The site in question on the Brevibacterium VapC family ribonuclease toxin poses a mixed chemical problem. Leucine and phenylalanine side chains lie among polar and charged groups on helices and loops, so a binder has to cover greasy surface while compensating any polar group it cuts off from water.

The target sequence: MKTDELELPDANVLIALFHRGHVHHESAAAWFNEVRRFATTPFTESAFLRLAMNPKIAGTAVGMADARRSLGSLRADSRWAFLEDDSSLVEPTVDLRGLGGYRQVTDYHLLNLIAGHDGWLATFDRKIAASLSQADRSLVRLLE

The starting binder, a 112-residue nanobody: EVQLVESGGGLVQAGGSLRLSCVASGITKSNFWFAWYRQPPGNERDWVATITNRSTNYADSVKGRFTVSRDNAKNTLYLQMNSLEPEDTATYYCWDPISPIWGQGTLVTVSS

All structures and outcomes here are computed predictions, untested by experiment. Numbering runs sequentially along each chain, with no antibody scheme. Each round mutates the template, meaning the best binder so far, and CDR1 to CDR3 are its binding loops.

Round 1 puts valine in place of Ser30 in CDR1 and arginine in place of Ser55 in CDR2. Here's the deal: this variant is predicted to bind worse. Ser30 hydrogen-bonds to target Glu26 and, through its backbone, target Asn33, while valine only grazes them. Arg55 trades a hydrogen bond to target Asp77 for one to Ser78. Either change could be responsible, and neither is kept.

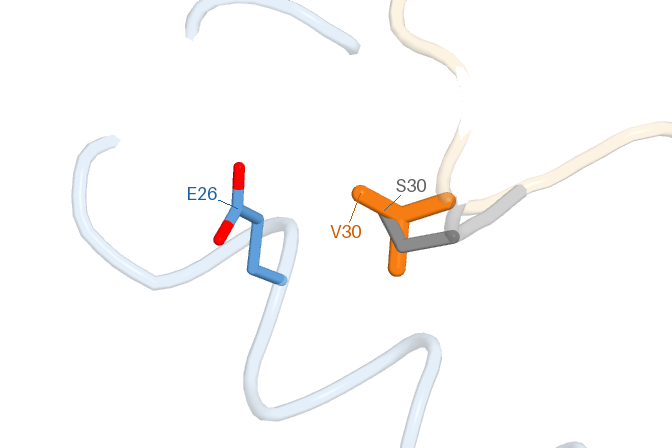
Valine in place of Ser30 near target Glu26, with the old side chain gray, the new one orange and the target blue. Only one of the repeated predictions is pictured each time, with dashes for its possible hydrogen bonds; a bond that most other predictions lack is treated as absent in the text.

Round 2 tries aspartate in place of Ile27 and tyrosine in place of both Asn31 and Arg54. Relative to the template, the modelled interaction is about equally strong. Position 27 stays marginal, and Tyr31 leaves target His25 for target Phe32 and Asn33. In CDR2, Tyr54 gives up hydrogen bonds to the target backbone but still rests against target Arg79, now without a like charge. Gains may offset losses, and the template stands.

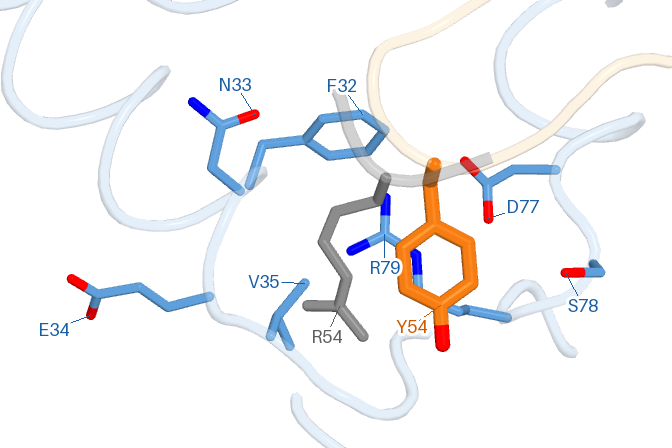
Tyrosine in place of Arg54, with target Asn33, Glu34, Val35 and Arg79.

Round 3 has valine in place of Thr28 and aspartate in place of Asn53. It seems from the prediction that this variant binds about as strongly as the template, which stays. Position 28 hardly reaches the target either way. Asp53 loses the hydrogen bond to target Asn33, suggesting that bond is dispensable.

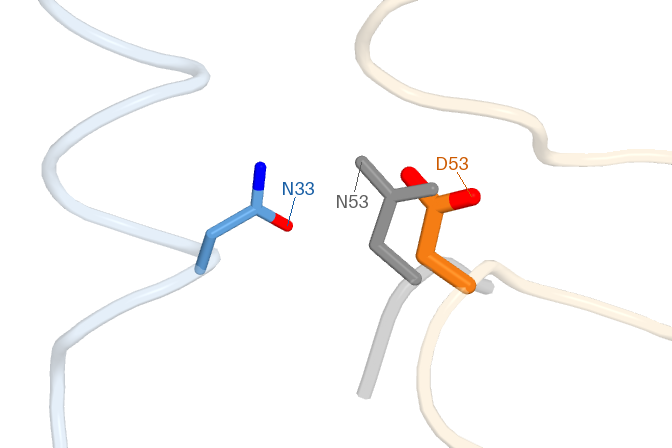
Aspartate in place of Asn53, beside target Asn33.

In round 4, were the binder to take arginine in place of Ile27, isoleucine in place of Thr52 and aspartate in place of Asn57, the expected result would be weaker binding. Arg27 only brushes target Arg20, Ile52 still meets target Phe32, and Asp57 makes no lasting contact. Elsewhere, binder Asn31 loses its hydrogen bond to target His25, and binder Trp33 leaves target Leu17, so the cost may be indirect.

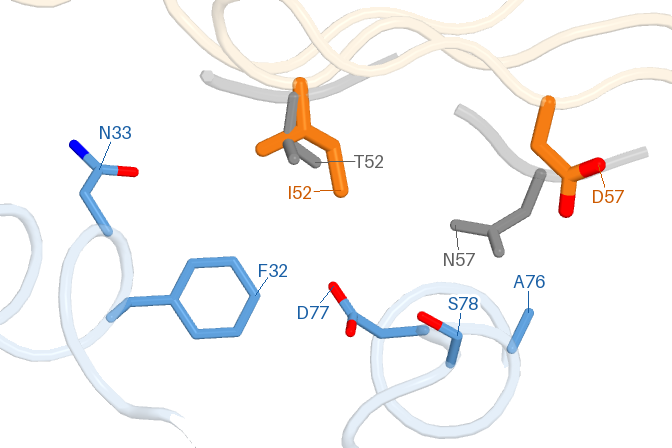
Isoleucine in place of Thr52 and aspartate in place of Asn57, with target Phe32, Ala76 and Asp77.

Round 5 brings phenylalanine in place of Ile27, glycine in place of Ser30 and asparagine in place of Arg54. The upshot is about the same predicted binding, so the template stays. Phe27 lies against target Arg20, while Gly30 drops serine's hydrogen bonds. Asn54 still reaches the backbone of target Asn33 and the side of target Arg79. The new packing may compensate for the lost bonds, or they may be worth little.

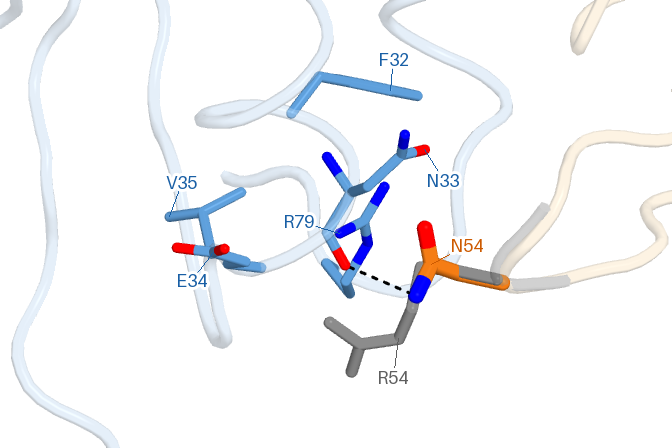
Asparagine in place of Arg54, with target Asn33, Glu34, Val35 and Arg79.

Round 6 moves to CDR3, with lysine in place of Asp96 and proline in place of Ile98. Compared with the template, the computed interaction is far weaker. In the template, Asp96 forms a salt bridge with target Arg20, and Ile98 covers target Phe18 and Arg20. The variant cannot be placed reliably, so repulsion between lysine and that arginine is only a plausible guess.

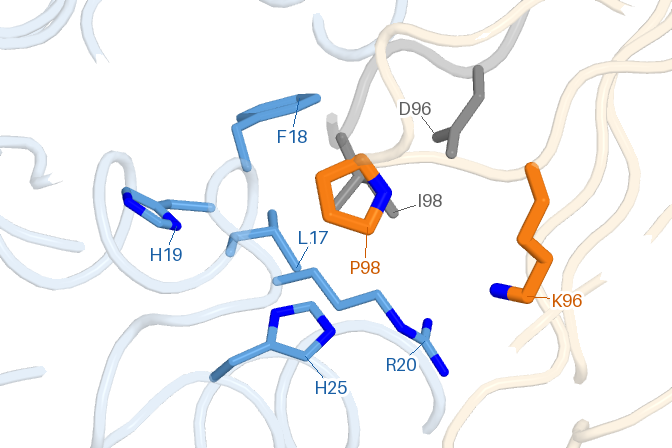
Lysine in place of Asp96 and proline in place of Ile98, with target Phe18, Arg20 and His25.

Round 7 combines leucine in place of Asn31, arginine in place of Asp96 and leucine in place of Pro97. As modelled, it appears to bind far less strongly. Arg96 sets a positive charge beside target Arg20, where the salt bridge was. Leu31 leaves target His25 for Ala29, and Leu97 keeps target Ser73 but loses Phe18 and Ser70. The charge reversal is a likely culprit, though it is not isolated.

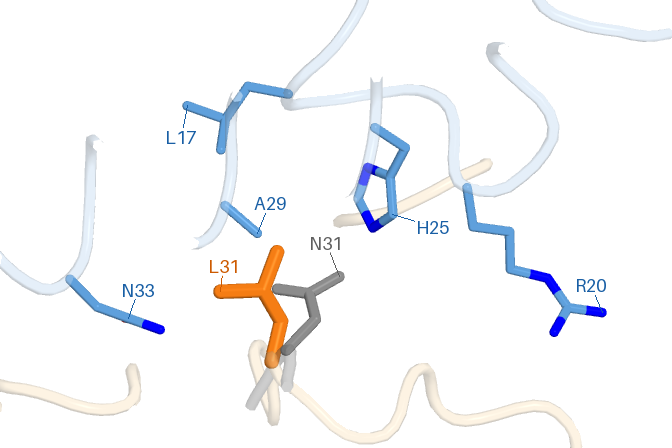
Leucine in place of Asn31, with target Arg20, His25 and Ala29.

In round 8, serine in place of Pro100 would leave predicted binding essentially unchanged. Proline leans on target Val62, which serine only skims, while neighboring binder Ser99 gains a hydrogen bond to target Arg20. The ring looks replaceable, but the template keeps it.

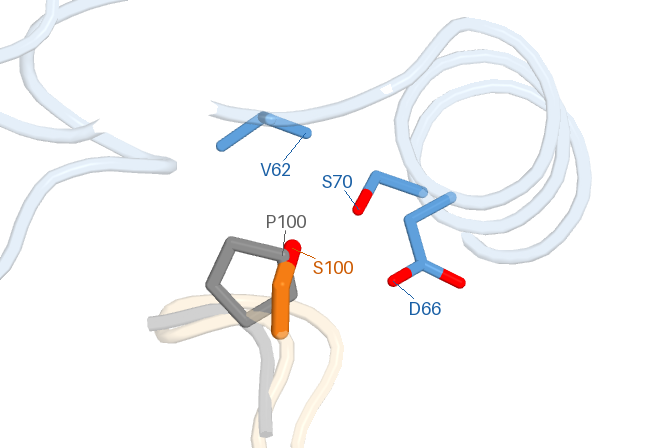
Serine in place of Pro100, with target Val62, Asp66 and Ser70.

Round 9 puts lysine in place of Trp33, asparagine in place of Arg54 and glutamine in place of Asp96. The story here is far worse predicted binding, with no trustworthy bound arrangement. The template's Trp33 sits among target Leu17, Phe18, Phe32, Ser73 and Leu74, a mostly greasy patch that should suit a charge poorly. Neutral glutamine also cannot form the salt bridge. Both are likelier causes than Asn54, which is tolerated in round 5.

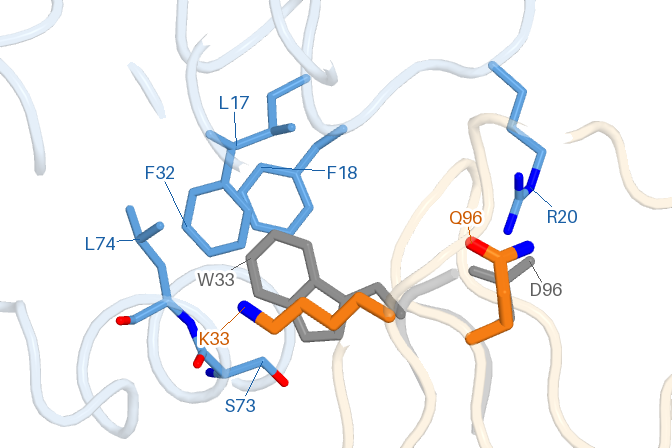
Lysine in place of Trp33 and glutamine in place of Asp96, laid onto the template's pose, with target Phe18, Arg20 and Phe32.

Round 10 tests leucine in place of Arg54 alone. Relative to the template, the predicted interaction is neither stronger nor weaker, and arginine stays. Leucine retains the packing against target Arg79 but none of the hydrogen bonds to the backbone of target Asn33, Glu34 and Val35. Perhaps those bonds merely repay the cost of a positive charge near target Arg36 and Arg79.

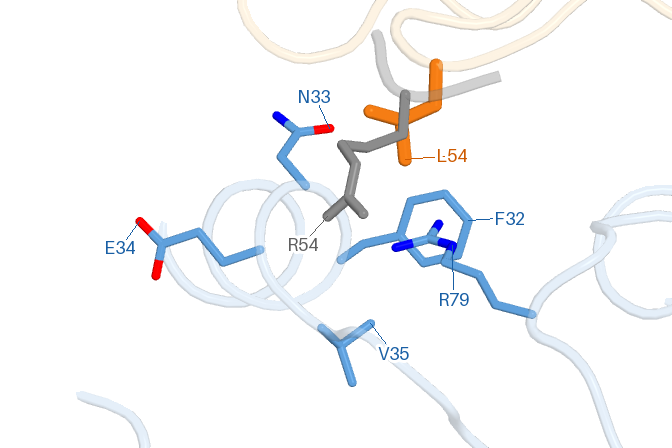
Leucine in place of Arg54, with target Asn33, Glu34, Val35 and Arg79.

Round 11 has arginine in place of Pro100. It seems to bind about as strongly as the template in the prediction, and is not kept. Arg100 lies along target Val62 and Asp66 and hydrogen-bonds to target Ser70 and the Phe18 backbone. However, binder Ser30, Asn31 and Arg54 lose hydrogen bonds, which may cancel the local gain.

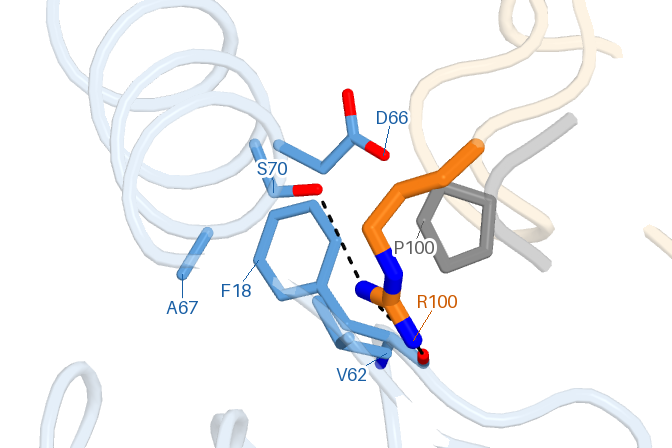
Arginine in place of Pro100, with target Phe18, Val62, Asp66 and Ser70.

In round 12, were the binder to carry isoleucine in place of Ser30, arginine in place of Asn31 and lysine in place of Arg54, the computed result would be a large loss of binding. All these positions lose their hydrogen bonds, though Lys54 still touches target Arg79. Binder Pro97 also loses its backbone bond to target Ser70. Since position 54 accepts varied replacements, suspicion falls on the CDR1 pair, possibly on a positive charge near target Arg20.

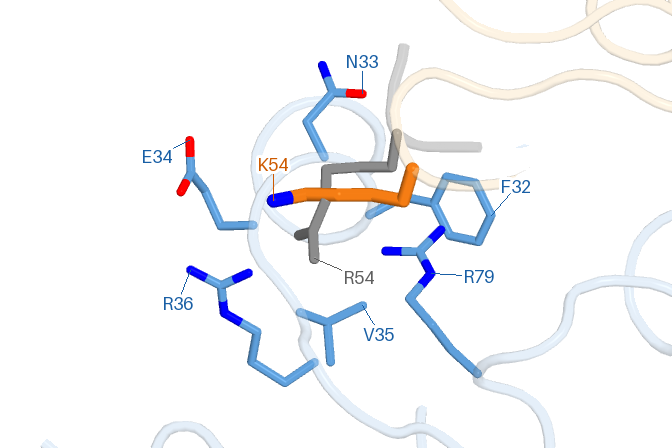
Lysine in place of Arg54, with target Asn33, Arg36 and Arg79.

Round 13 puts leucine in place of Phe34 in CDR1. Here's the deal with this one: it is predicted to bind better. Neither side chain has a steady contact with the target, and binder Trp47 and Pro97 lose their packing against target Ala76 and Phe18, respectively. The contacts therefore do not explain the gain. Leu34 joins the template.

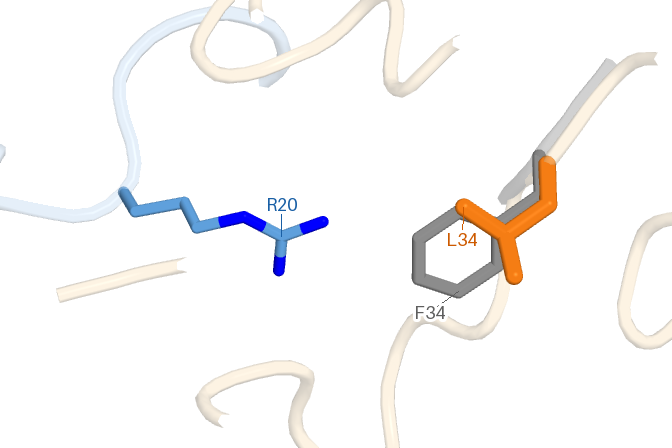
Leucine in place of Phe34, with target Arg20.

Round 14 tries glutamate in place of Ser30, tyrosine in place of Asn31 and proline in place of Ile98. Against the new template, the modelled interaction is weaker. Glu30 loses the backbone hydrogen bond to target Asn33, and Tyr31 scarcely engages. Pro98 keeps target Phe18 and Arg20 and adds His25, but binder Pro97 loses its backbone bond to target Ser70. Consecutive prolines may constrain the loop unfavorably, although the CDR1 mutations could matter too.

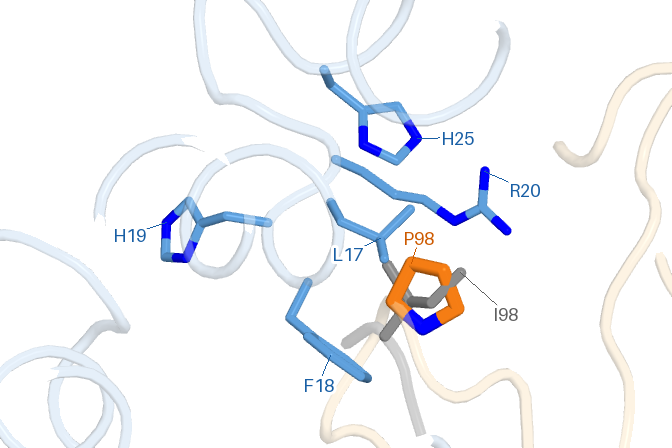
Proline in place of Ile98, with target Phe18, Arg20 and His25.

Round 15 brings methionine in place of Ser30, glutamate in place of Asp96 and arginine in place of Ser99. The prediction suggests it binds far less strongly, and leaves its placement uncertain. Glutamate preserves the charge, so the salt bridge to target Arg20 may need aspartate's shorter reach. Alternatively, Arg99 may repel that same arginine, which Ser99 only brushes, or Met30 may contribute.

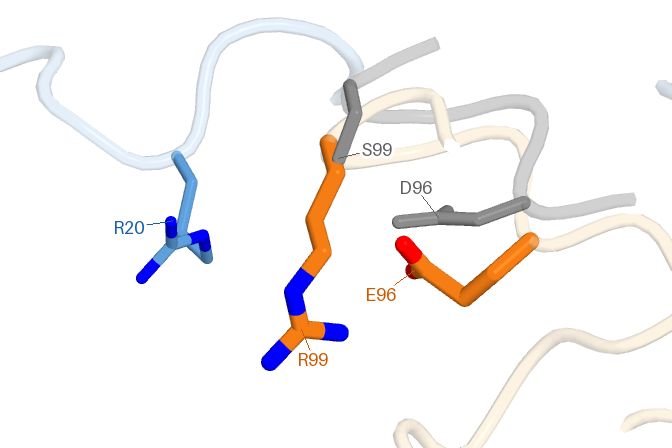
Glutamate in place of Asp96 and arginine in place of Ser99, with target Arg20.

In round 16, isoleucine in place of Trp33 and alanine in place of Pro97 would bring an improvement in predicted binding. Ile33 keeps target Phe18, Phe32 and Ser73 while releasing Leu17 and Leu74. Ala97 sheds proline's packing but holds the backbone bond to target Ser70. Meanwhile binder Thr50 gains contact with target Ala76, and binder Thr52 and Ser55 with target Asp77. Smaller side chains may let CDR2 settle closer. Both mutations are carried forward and share the credit.

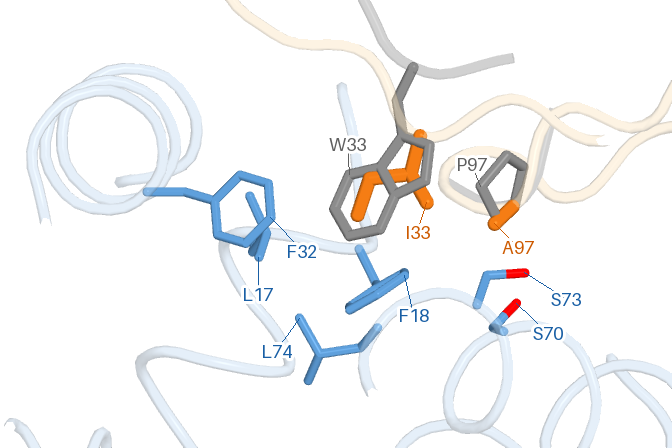
Isoleucine in place of Trp33 and alanine in place of Pro97, with target Phe18, Phe32, Ser70 and Ser73.

Round 17 puts aspartate in place of both Ser30 and Asn31, and serine in place of Asn57. The upshot is better predicted binding. In this template Asn31 rests on target Ala29, whereas Asp31 forms a salt bridge and a backbone hydrogen bond with target Arg20 and also bonds to target His25. Asp30 and Ser57 preserve their predecessors' contacts with target Asn33 and Ala76, respectively. The new charge pair is the likeliest explanation, though untested alone. All three mutations are kept.

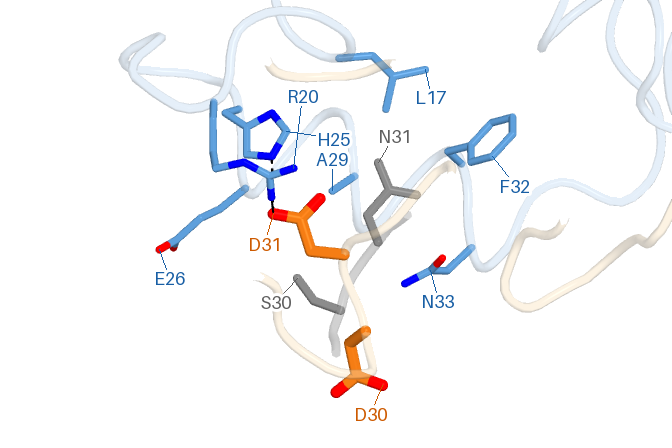
Aspartate in place of both Ser30 and Asn31, with target Arg20, His25 and Asn33.

The best design overall is this round 17 variant, carrying Asp30, Asp31, Ile33, Leu34, Ser57 and Ala97. It is predicted to bind far better than the starting nanobody, with a confidently modelled interface.

Its sequence: EVQLVESGGGLVQAGGSLRLSCVASGITKDDFILAWYRQPPGNERDWVATITNRSTSYADSVKGRFTVSRDNAKNTLYLQMNSLEPEDTATYYCWDAISPIWGQGTLVTVSS

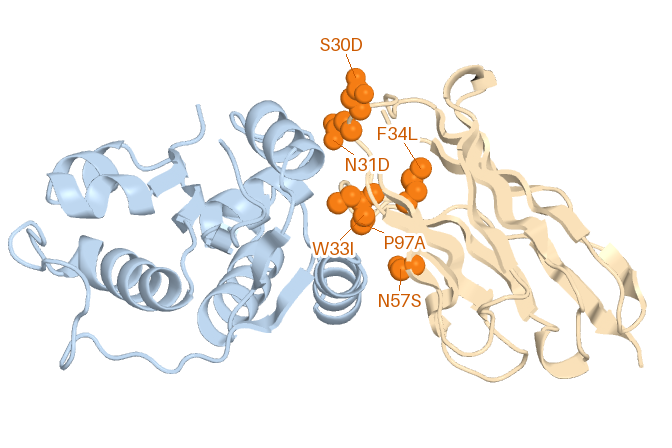
The whole final complex, with the target pale blue, the binder pale orange and side chains that differ from the start as orange spheres.

So what does this target want? The predictions favor negative charge around target Arg20, supplied by binder Asp96 and Asp31. Every variant replacing Asp96 fares far worse, even with glutamate, although each carries other mutations too. They also favor modest nonpolar side chains over target Leu17, Phe18 and Phe32, a patch covered in the final model by binder Ile33, Ala97 and Ile98, with the Ala97 backbone bonded to target Ser70. Leucine is preferred to phenylalanine at binder position 34, for reasons the contacts leave open.

Around that center, the favored design has small polar residues, binder Ser55 and Ser57, along target Ala76 to Ser78, and aromatic binder Tyr37, Trp95 and Trp102 against target Arg69, though those aromatics are never varied. Binder positions 54 and 100 accept quite different side chains with little predicted effect. The predictions argue against positive charge at binder positions 31, 33 and 96 and, more tentatively, against proline at 98 or a bulky nonpolar residue at 30, all judged from combined mutations.